# Editing a nanobody against a DUF1871 family protein

The starting design is a nanobody (VHH) that sits across two loops and the adjoining helices of its target, a DUF1871 family protein. All structures and outcomes described here are computational predictions, and none has been tested experimentally. Residues are numbered sequentially along each chain, without an antibody numbering scheme.

Target sequence: MTILEDVNEILFTKWDPIGVRGVAPADEYMSIAVEIIELCGDEADPSQIAKFLAEKRTQDMMIEMDKSTDARAAKEIAAVINARKVQ

Starting design: EVQLAESGGGLVEPGGSLRLSCAASGRTSSILEMGWGRQAPGKQRELVATINLNGTINYVDSVKGRFTISRDNAKNTVYLQMNSLKPEDTAVYYCNALSRRRYGGYGRSWGQGTQVTVSS

In silico complex, binder last:
């Protein structure tokens, strides 16, 4: 799987603020995955990713803040990105 | 884009009922959630009730047990059944839809609003 597919999988299965899992295509959040990879520089920062996810949730989607969900997803995304860059 | 048309507002006595309707048109296949918000004079708009694609429903606490949201997927229409109405429910009620934007991203569209007035 590509790094984009790995990030989208986390967004779809662990983040999913709209609640579309099971009813939308599995690649629903692929465009957000692209934005996250473009956001990250030499190494992925979980705090930066969490802030980005919170902005997508509250500003773009106008869905109630959920800091714990955004933070958990951001840590997993950062880990995947950083693991692939080491290899 | 998505266009929203509300109807069903009016004047009712306390304890009365109203049923609001909202029909969506345009890019309705992009809709991921529909709902209702309201704004009383001099107050901020608040979400009242939402229903998403998987059928999950949320209400603000002040209306739980009195208001019921439902959706007719074949007609892209949501309804808000408002029972046991109180003067505090007086507001302009706005239909809204969260959808995928045509050029990427997500956003919420709002209707023009329908007035609900609860007064003796």
């Amino acid at each position: 799987m590509t790094i984009l597919e790995d990030v989208n999988e986390i967004l779809f299965t662990k983040w999913d603020p709209i609640g579309v899992r099971g009813v939308a295509p599995a690649d629903e959040y692929m465009s957000i995955a692209v934005e996250i990879i473009e956001l990250c520089g030499d190494e992925a920062d979980p705090s930066q990713i969490a802030k980005f996810l919170a902005e997508k949730r509250t500003q773009d989607m106008m869905i109630e803040m959920d800091k714990s969900t955004d933070a958990r997803a951001a840590k997993e995304i950062a880990a995947v990105i950083n693991a692939r860059k080491v290899q | 884009e998505v266009q929203l048309a509300e109807s069903g507002g009016g004047l009712v006595e306390p304890g009365g009922s109203l049923r609001l309707s909202c029909a969506a048109s345009g890019r309705t296949s992009s809709i991921l959630e529909m709902g209702w918000g309201r704004q009383a004079p001099g107050k901020q708009r608040e979400l009242v009730a939402t229903i998403n694609l998987n059928g999950t429903i949320n209400y603000v606490d002040s209306v739980k047990g009195r208001f019921t949201i439902s959706r007719d997927n074949a007609k892209n229409t949501v309804y808000l059944q408002m029972n046991s109405l109180k003067p505090e429910d007086t507001a302009v009620y706005y239909c809204n839809a969260l959808s995928r934007r045509r050029y990427g991203g997500y956003g919420r569209s709002w209707g023009q609003g329908t007035q609900v007035t609860v007064s003796s």

In the binder's CDR1, L32 rests against target I18. In CDR2, L53 touches target V23, while N52 and N54 hydrogen-bond to the target backbone at I18 and G19, respectively. In CDR3, L98 meets target I18 and M61, and R100 forms a salt bridge with target E28. Binder Y106 lies against target I18, E28, Y29 and M61, hydrogen-bonding to both the side chain and backbone of E28. Binder R108 hydrogen-bonds to the backbone of target M61 and, with framework W110, covers target M62.

1. R108L is computed to be strongly unfavorable. Leucine is hydrophobic like the stem of the binder's arginine, but its side chain cannot donate a hydrogen bond to the backbone of target M61. The variant cannot be placed reliably on the target.

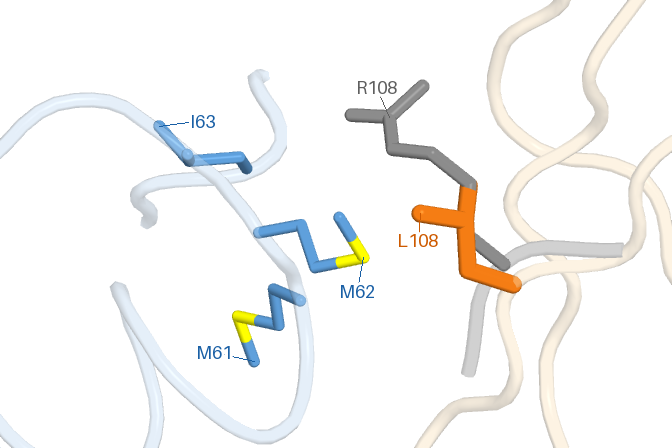
R108L, overlaid on the earlier pose, with the old side chain gray, the new one orange and target M61, M62 and I63 blue. In every panel, a dashed line is a polar contact in that particular model; only those that persist from model to model count as bonds in the text.

2. With R108T, predicted binding is greatly reduced from that of the starting design. Threonine can hydrogen-bond, but it is probably too short to reach target M61 and M62 as arginine does. No dependable binding geometry emerges.

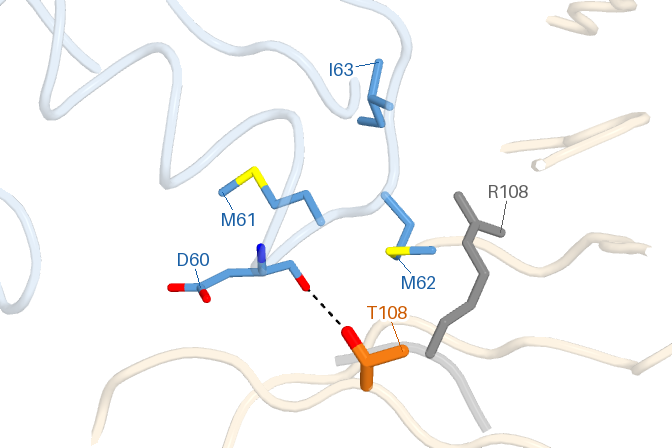
R108T beside target D60, M61, M62 and I63.

3. The edit L98Y sharply reduces predicted binding. The binder's leucine fits against target I18 and M61, where a larger ring with a polar hydroxyl may find too little room. Crowding is only an inference, since the variant's placement is uncertain.

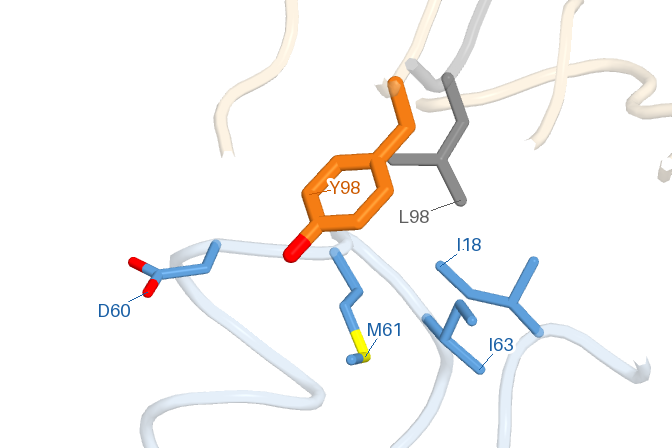
L98Y with target I18, D60, M61 and I63.

4. R108W is computed to be highly unfavorable. Tryptophan offers a broad surface and a hydrogen-bond donor, yet the complex is poorly defined. Its rigid ring presumably cannot follow arginine's path along target M62 to the M61 backbone. The starting design remains the best design so far.

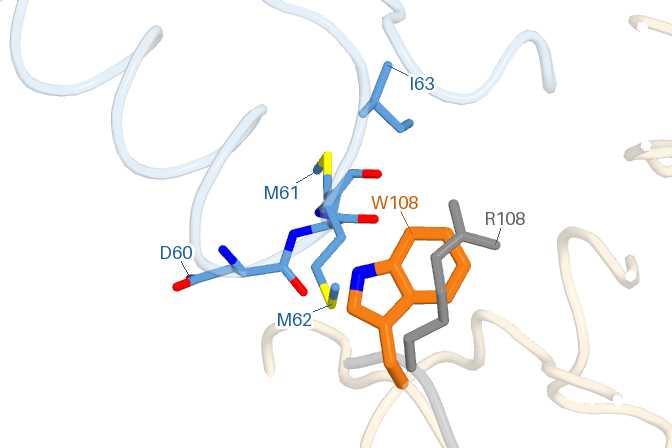
R108W, superimposed on the earlier pose, near target D60 to I63.

5. L53I improves predicted binding and is carried forward. Isoleucine keeps the CDR2 contact with target V23 and also reaches V20. Nearby, binder L32 now touches target V20, and binder N52 and N54 gain hydrogen bonds to the target backbone at G19 and R21, respectively. In this background, the differently branched side chain may seat CDR2 more snugly on the target loop.

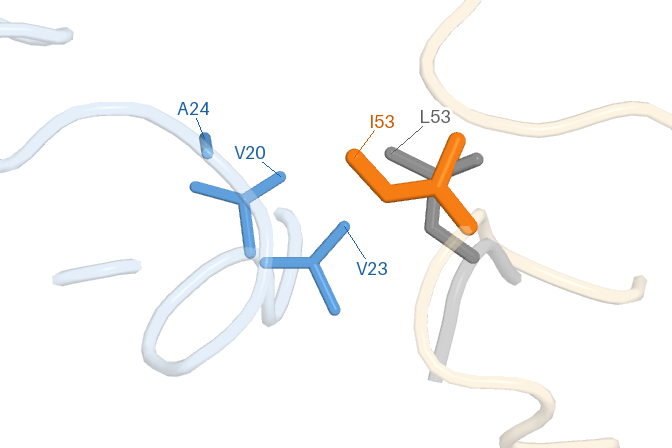
L53I with target V20, V23 and A24.

6. Y106H leaves predicted binding essentially unchanged, and tyrosine stays. Histidine still meets target I18, Y29 and M61 and hydrogen-bonds to the E28 side chain. The smaller ring gives up packing against target E28 and I32, along with the bond to the E28 backbone. A new hydrogen bond from the backbone of binder G105 to target S31 may offset these losses.

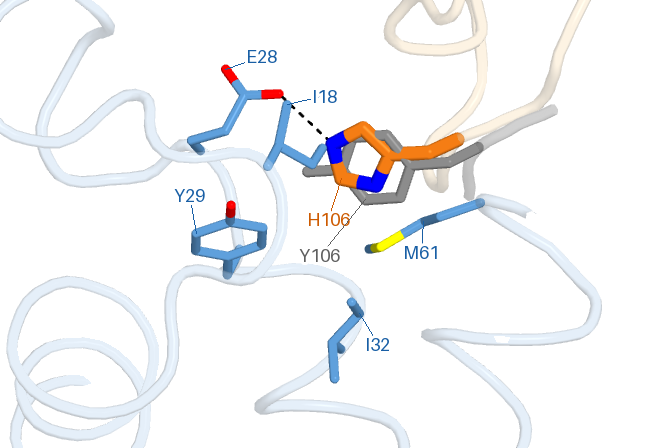
Y106H among target I18, E28, Y29, I32 and M61.

7. With L98I, predicted binding is reduced, and the edit is set aside. The binder's side chain stays on target I18 but trades M61 for I63. Isoleucine branches closer to the backbone than leucine, and this shift of hydrophobic bulk seems a poorer fit in the present CDR3.

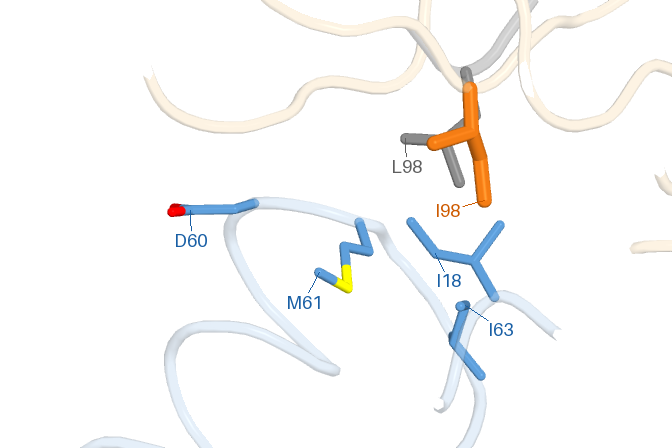
L98I near target I18, D60, M61 and I63.

8. R108Y is computed to be very unfavorable. The variant has no trustworthy position on the target. As with tryptophan, an aromatic side chain with a donor group appears unable to replace a flexible, charged one that both lies along target M62 and bonds to the M61 backbone.

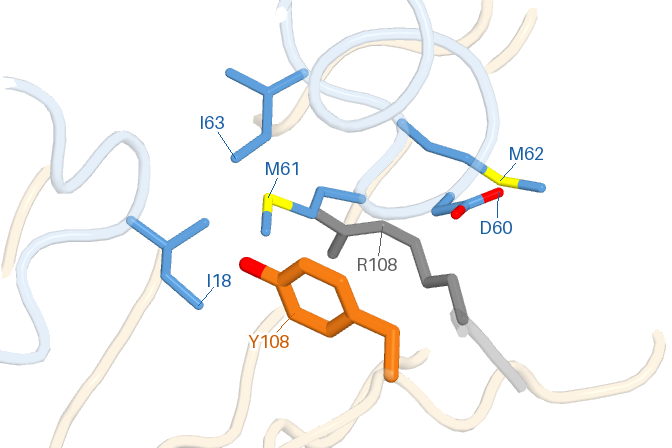
R108Y with target I18 and D60 to I63.

9. N54A is computed to be favorable and joins L53I in the best design so far. Alanine keeps the contact with target V23 but loses the hydrogen bond to the backbone of target R21, so the contacts do not explain the gain. Possibly that bond does not repay the cost of stripping water from asparagine beside a hydrophobic residue.

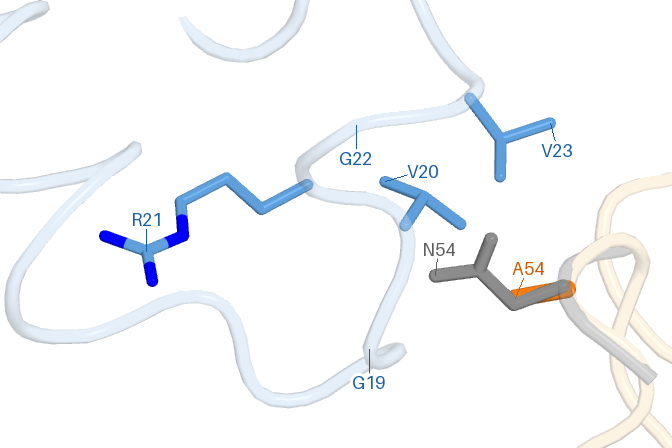
N54A along the target loop from G19 to V23.

10. After N52S, predicted binding falls steeply. The binder's asparagine hydrogen-bonds to the target backbone at both I18 and G19, whereas the shorter serine reaches only G19. Binder A54 picks up target V20, and binder T56 touches and bonds to target G19, but binder W110 leaves target M62. The amide's hold on the loop probably helps orient the whole nanobody.

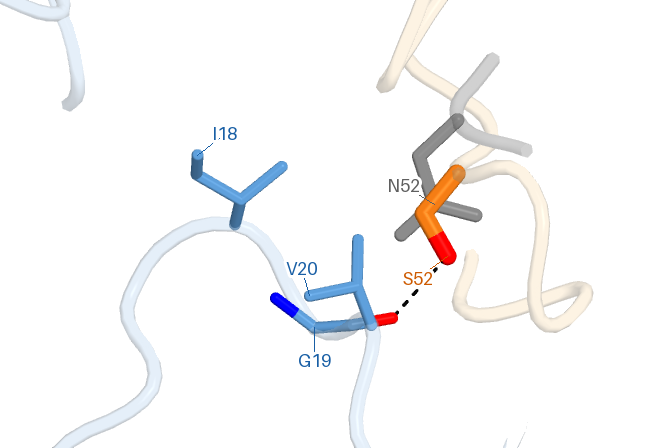
N52S beside target I18, G19 and V20.

11. L32W greatly reduces predicted binding. Tryptophan retains the CDR1 contacts with target I18 and V20, extends to A24 and E28, and hydrogen-bonds to E28. These added contacts do not account for the result. The bulky ring may strain the fit near target E28, which binder R100 and Y106 already engage.

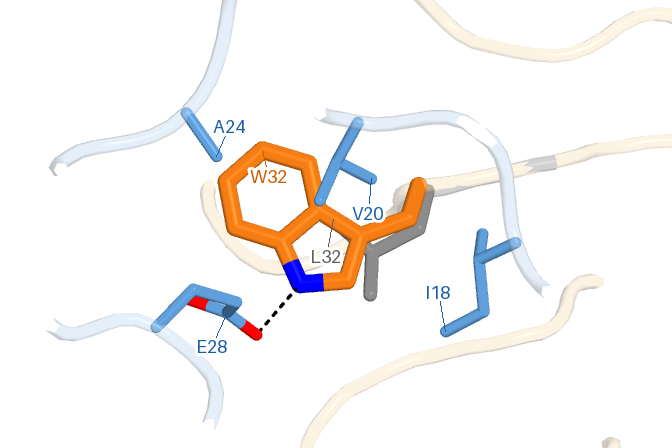
L32W with target I18, V20, A24 and E28.

12. The pair L98I/Y106H improves predicted binding, and both edits are kept. As before, binder I98 exchanges target M61 for I63, while binder H106 touches target I18, Y29 and M61 and bonds to E28. The bond from binder G105 to target S31 reappears, binder I53 reaches target A24, and the backbones of binder R108 and target D60 now hydrogen-bond. Separately, L98I is unfavorable and Y106H neutral, so together they may let CDR3 settle differently. Those single edits precede N54A, however, and the changed background could also contribute.

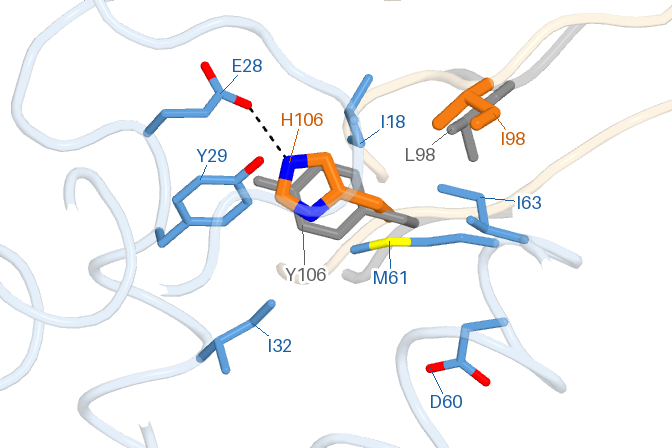
L98I/Y106H among target I18, E28, Y29, I32, D60, M61 and I63.

13. I53L makes little difference to predicted binding, so isoleucine stays. The restored leucine touches target V23 and A24 but loses V20, while binder A54 gains contact with target V23. In contrast to step 5, either isomer now seems to cover this hydrophobic patch adequately.

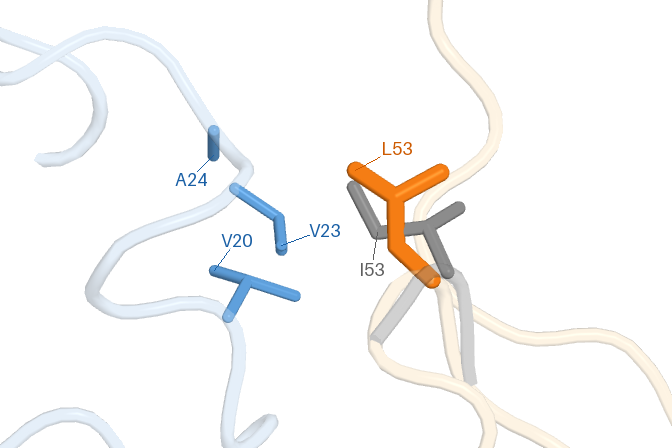
I53L beside target V20, V23 and A24.

14. G105R is computed to be unfavorable. The binder's glycine bonds through its backbone to target S31, whereas arginine only grazes that residue and the bond passes to binder G104. Glycine may permit a local backbone shape that a residue with a side chain adopts less easily.

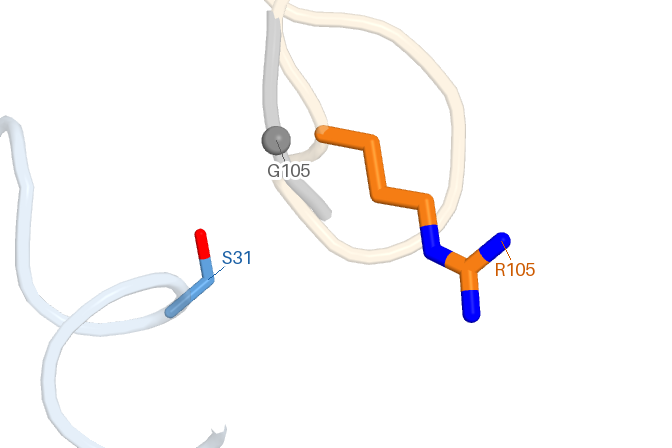
G105R next to target S31.

15. With I53L/R101K/G107A, predicted binding is improved, giving a new best design so far. Binder L53 again keeps target V23 and A24 and releases V20. Binder R101 only brushes target D60, and its replacement has no lasting target contact; position 107 stays at the fringe of D60. Elsewhere, binder A54, H106 and R108 gain packing against target V23, E28 and M61, respectively. Since I53L alone is neutral, the CDR3 edits may help by shaping their loop, but neither can be credited individually.

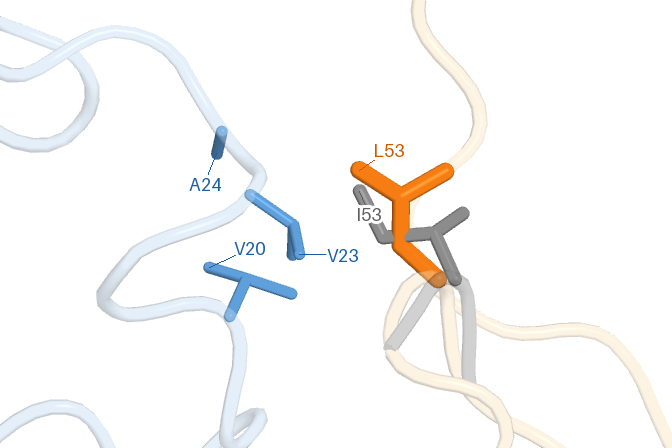
The I53L edit of this step, with target V20, V23 and A24.

16. E33F is computed to be strongly unfavorable. The binder's glutamate makes only marginal contact with target I18, yet the phenylalanine variant cannot be positioned with confidence. Direct contacts do not explain this, though a large nonpolar ring might disturb the neighboring binder loops.

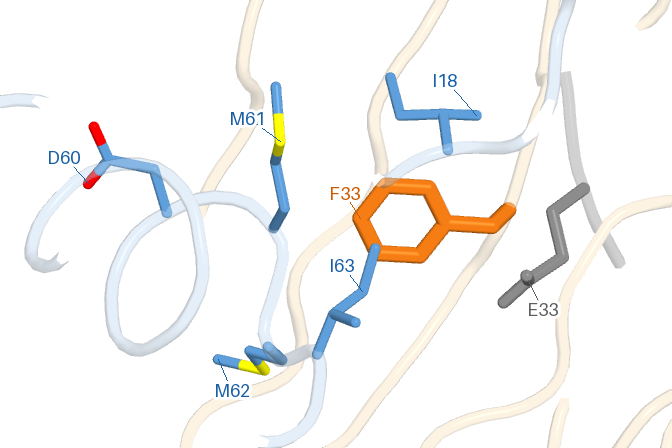
E33F with target I18 and D60 to I63.

17. With H106F, predicted binding is much reduced. Phenylalanine keeps the packing against target I18, E28, Y29 and M61 and adds I32, but it cannot hydrogen-bond to E28. Binder L53 also loses target A24. Tyrosine and histidine both supply the bond to E28 and perform alike in step 6, which suggests that this site needs a polar group on the ring.

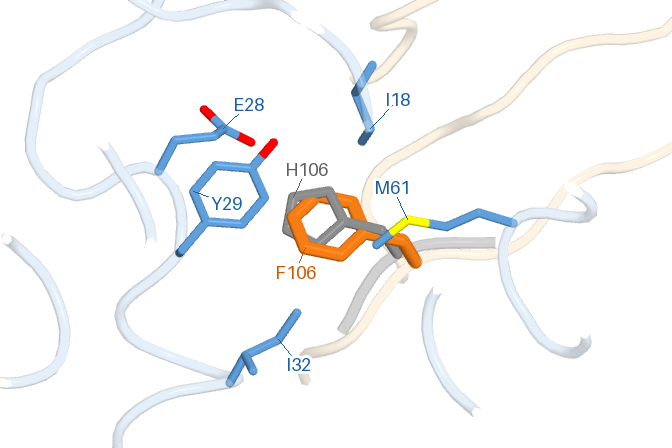
H106F among target I18, E28, Y29, I32 and M61.

18. The pair G104S/R108K severely reduces predicted binding. Beforehand, binder G104 skims target S31, and binder R108 lies on target M61 and M62 with hydrogen bonds to the D60 and M61 backbones. Afterward, no reliable complex is found. Lysine preserves the charge but lacks arginine's flat guanidinium group, a plausible cause given the other edits at 108, although G104S cannot be excluded.

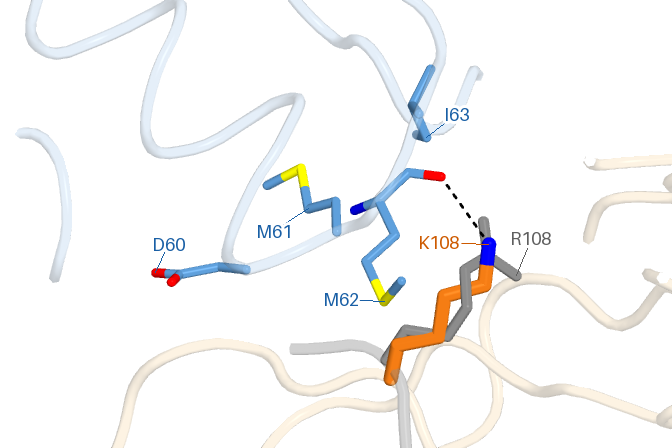
The R108K edit of this step, beside target D60 to I63.

19. R108W is computed to be highly unfavorable, as in step 4. Arginine's contacts along target D60, M61 and M62 give way to an undetermined binding geometry. The edits adopted since then apparently do not relieve the binder's dependence on this residue.

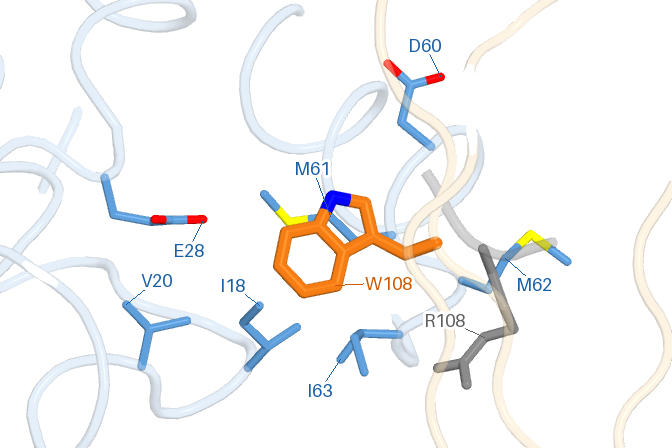
R108W with target I18, V20, E28 and D60 to I63.

The best design overall comes from step 15. It differs from the start by N54A/L98I/R101K/Y106H/G107A, with position 53 back at leucine. Its predicted binding is greatly improved over the start, and its interface is modelled with confidence.

Final design: EVQLAESGGGLVEPGGSLRLSCAASGRTSSILEMGWGRQAPGKQRELVATINLAGTINYVDSVKGRFTISRDNAKNTVYLQMNSLKPEDTAVYYCNAISRKRYGGHARSWGQGTQVTVSS

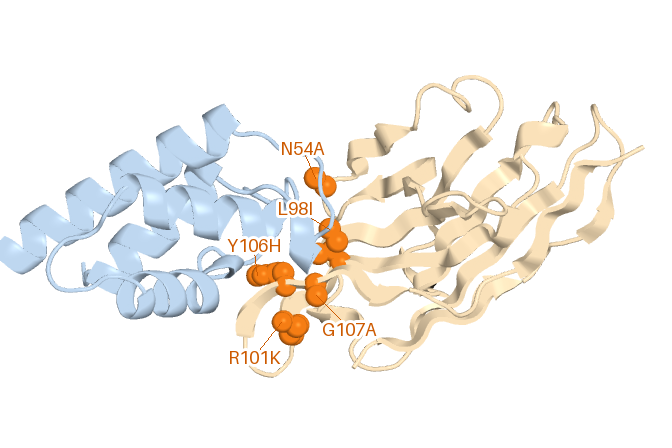
The whole final complex, with the target pale blue, the binder pale orange and the side chains that differ from the start as orange spheres.

Against this target, the predictions favor a binder that hydrogen-bonds to the backbone of both loops and covers their hydrophobic side chains with moderately sized residues. Binder 108 is best left as arginine, running along target D60 to M62, with binder W110 also on M62. Binder 52 favors asparagine, which spans the target backbone at I18 and G19. Binder 106 calls for a ring that packs among target I18, Y29 and M61 while hydrogen-bonding to E28, the salt-bridge partner of binder R100. Histidine at 106 with isoleucine at 98 is the preferred combination.

Around these anchors, the predictions favor a binder with leucine at 32, leucine or isoleucine at 53, alanine at 54 and glycine at 105. K101 and A107 are supported only as part of a combined edit. The changes to avoid are large aromatic residues at 32, 33 or 98, shortening N52 to serine, removing the polar group at 106 and replacing R108. Added contact alone is a poor guide, since it can accompany a large loss in predicted binding.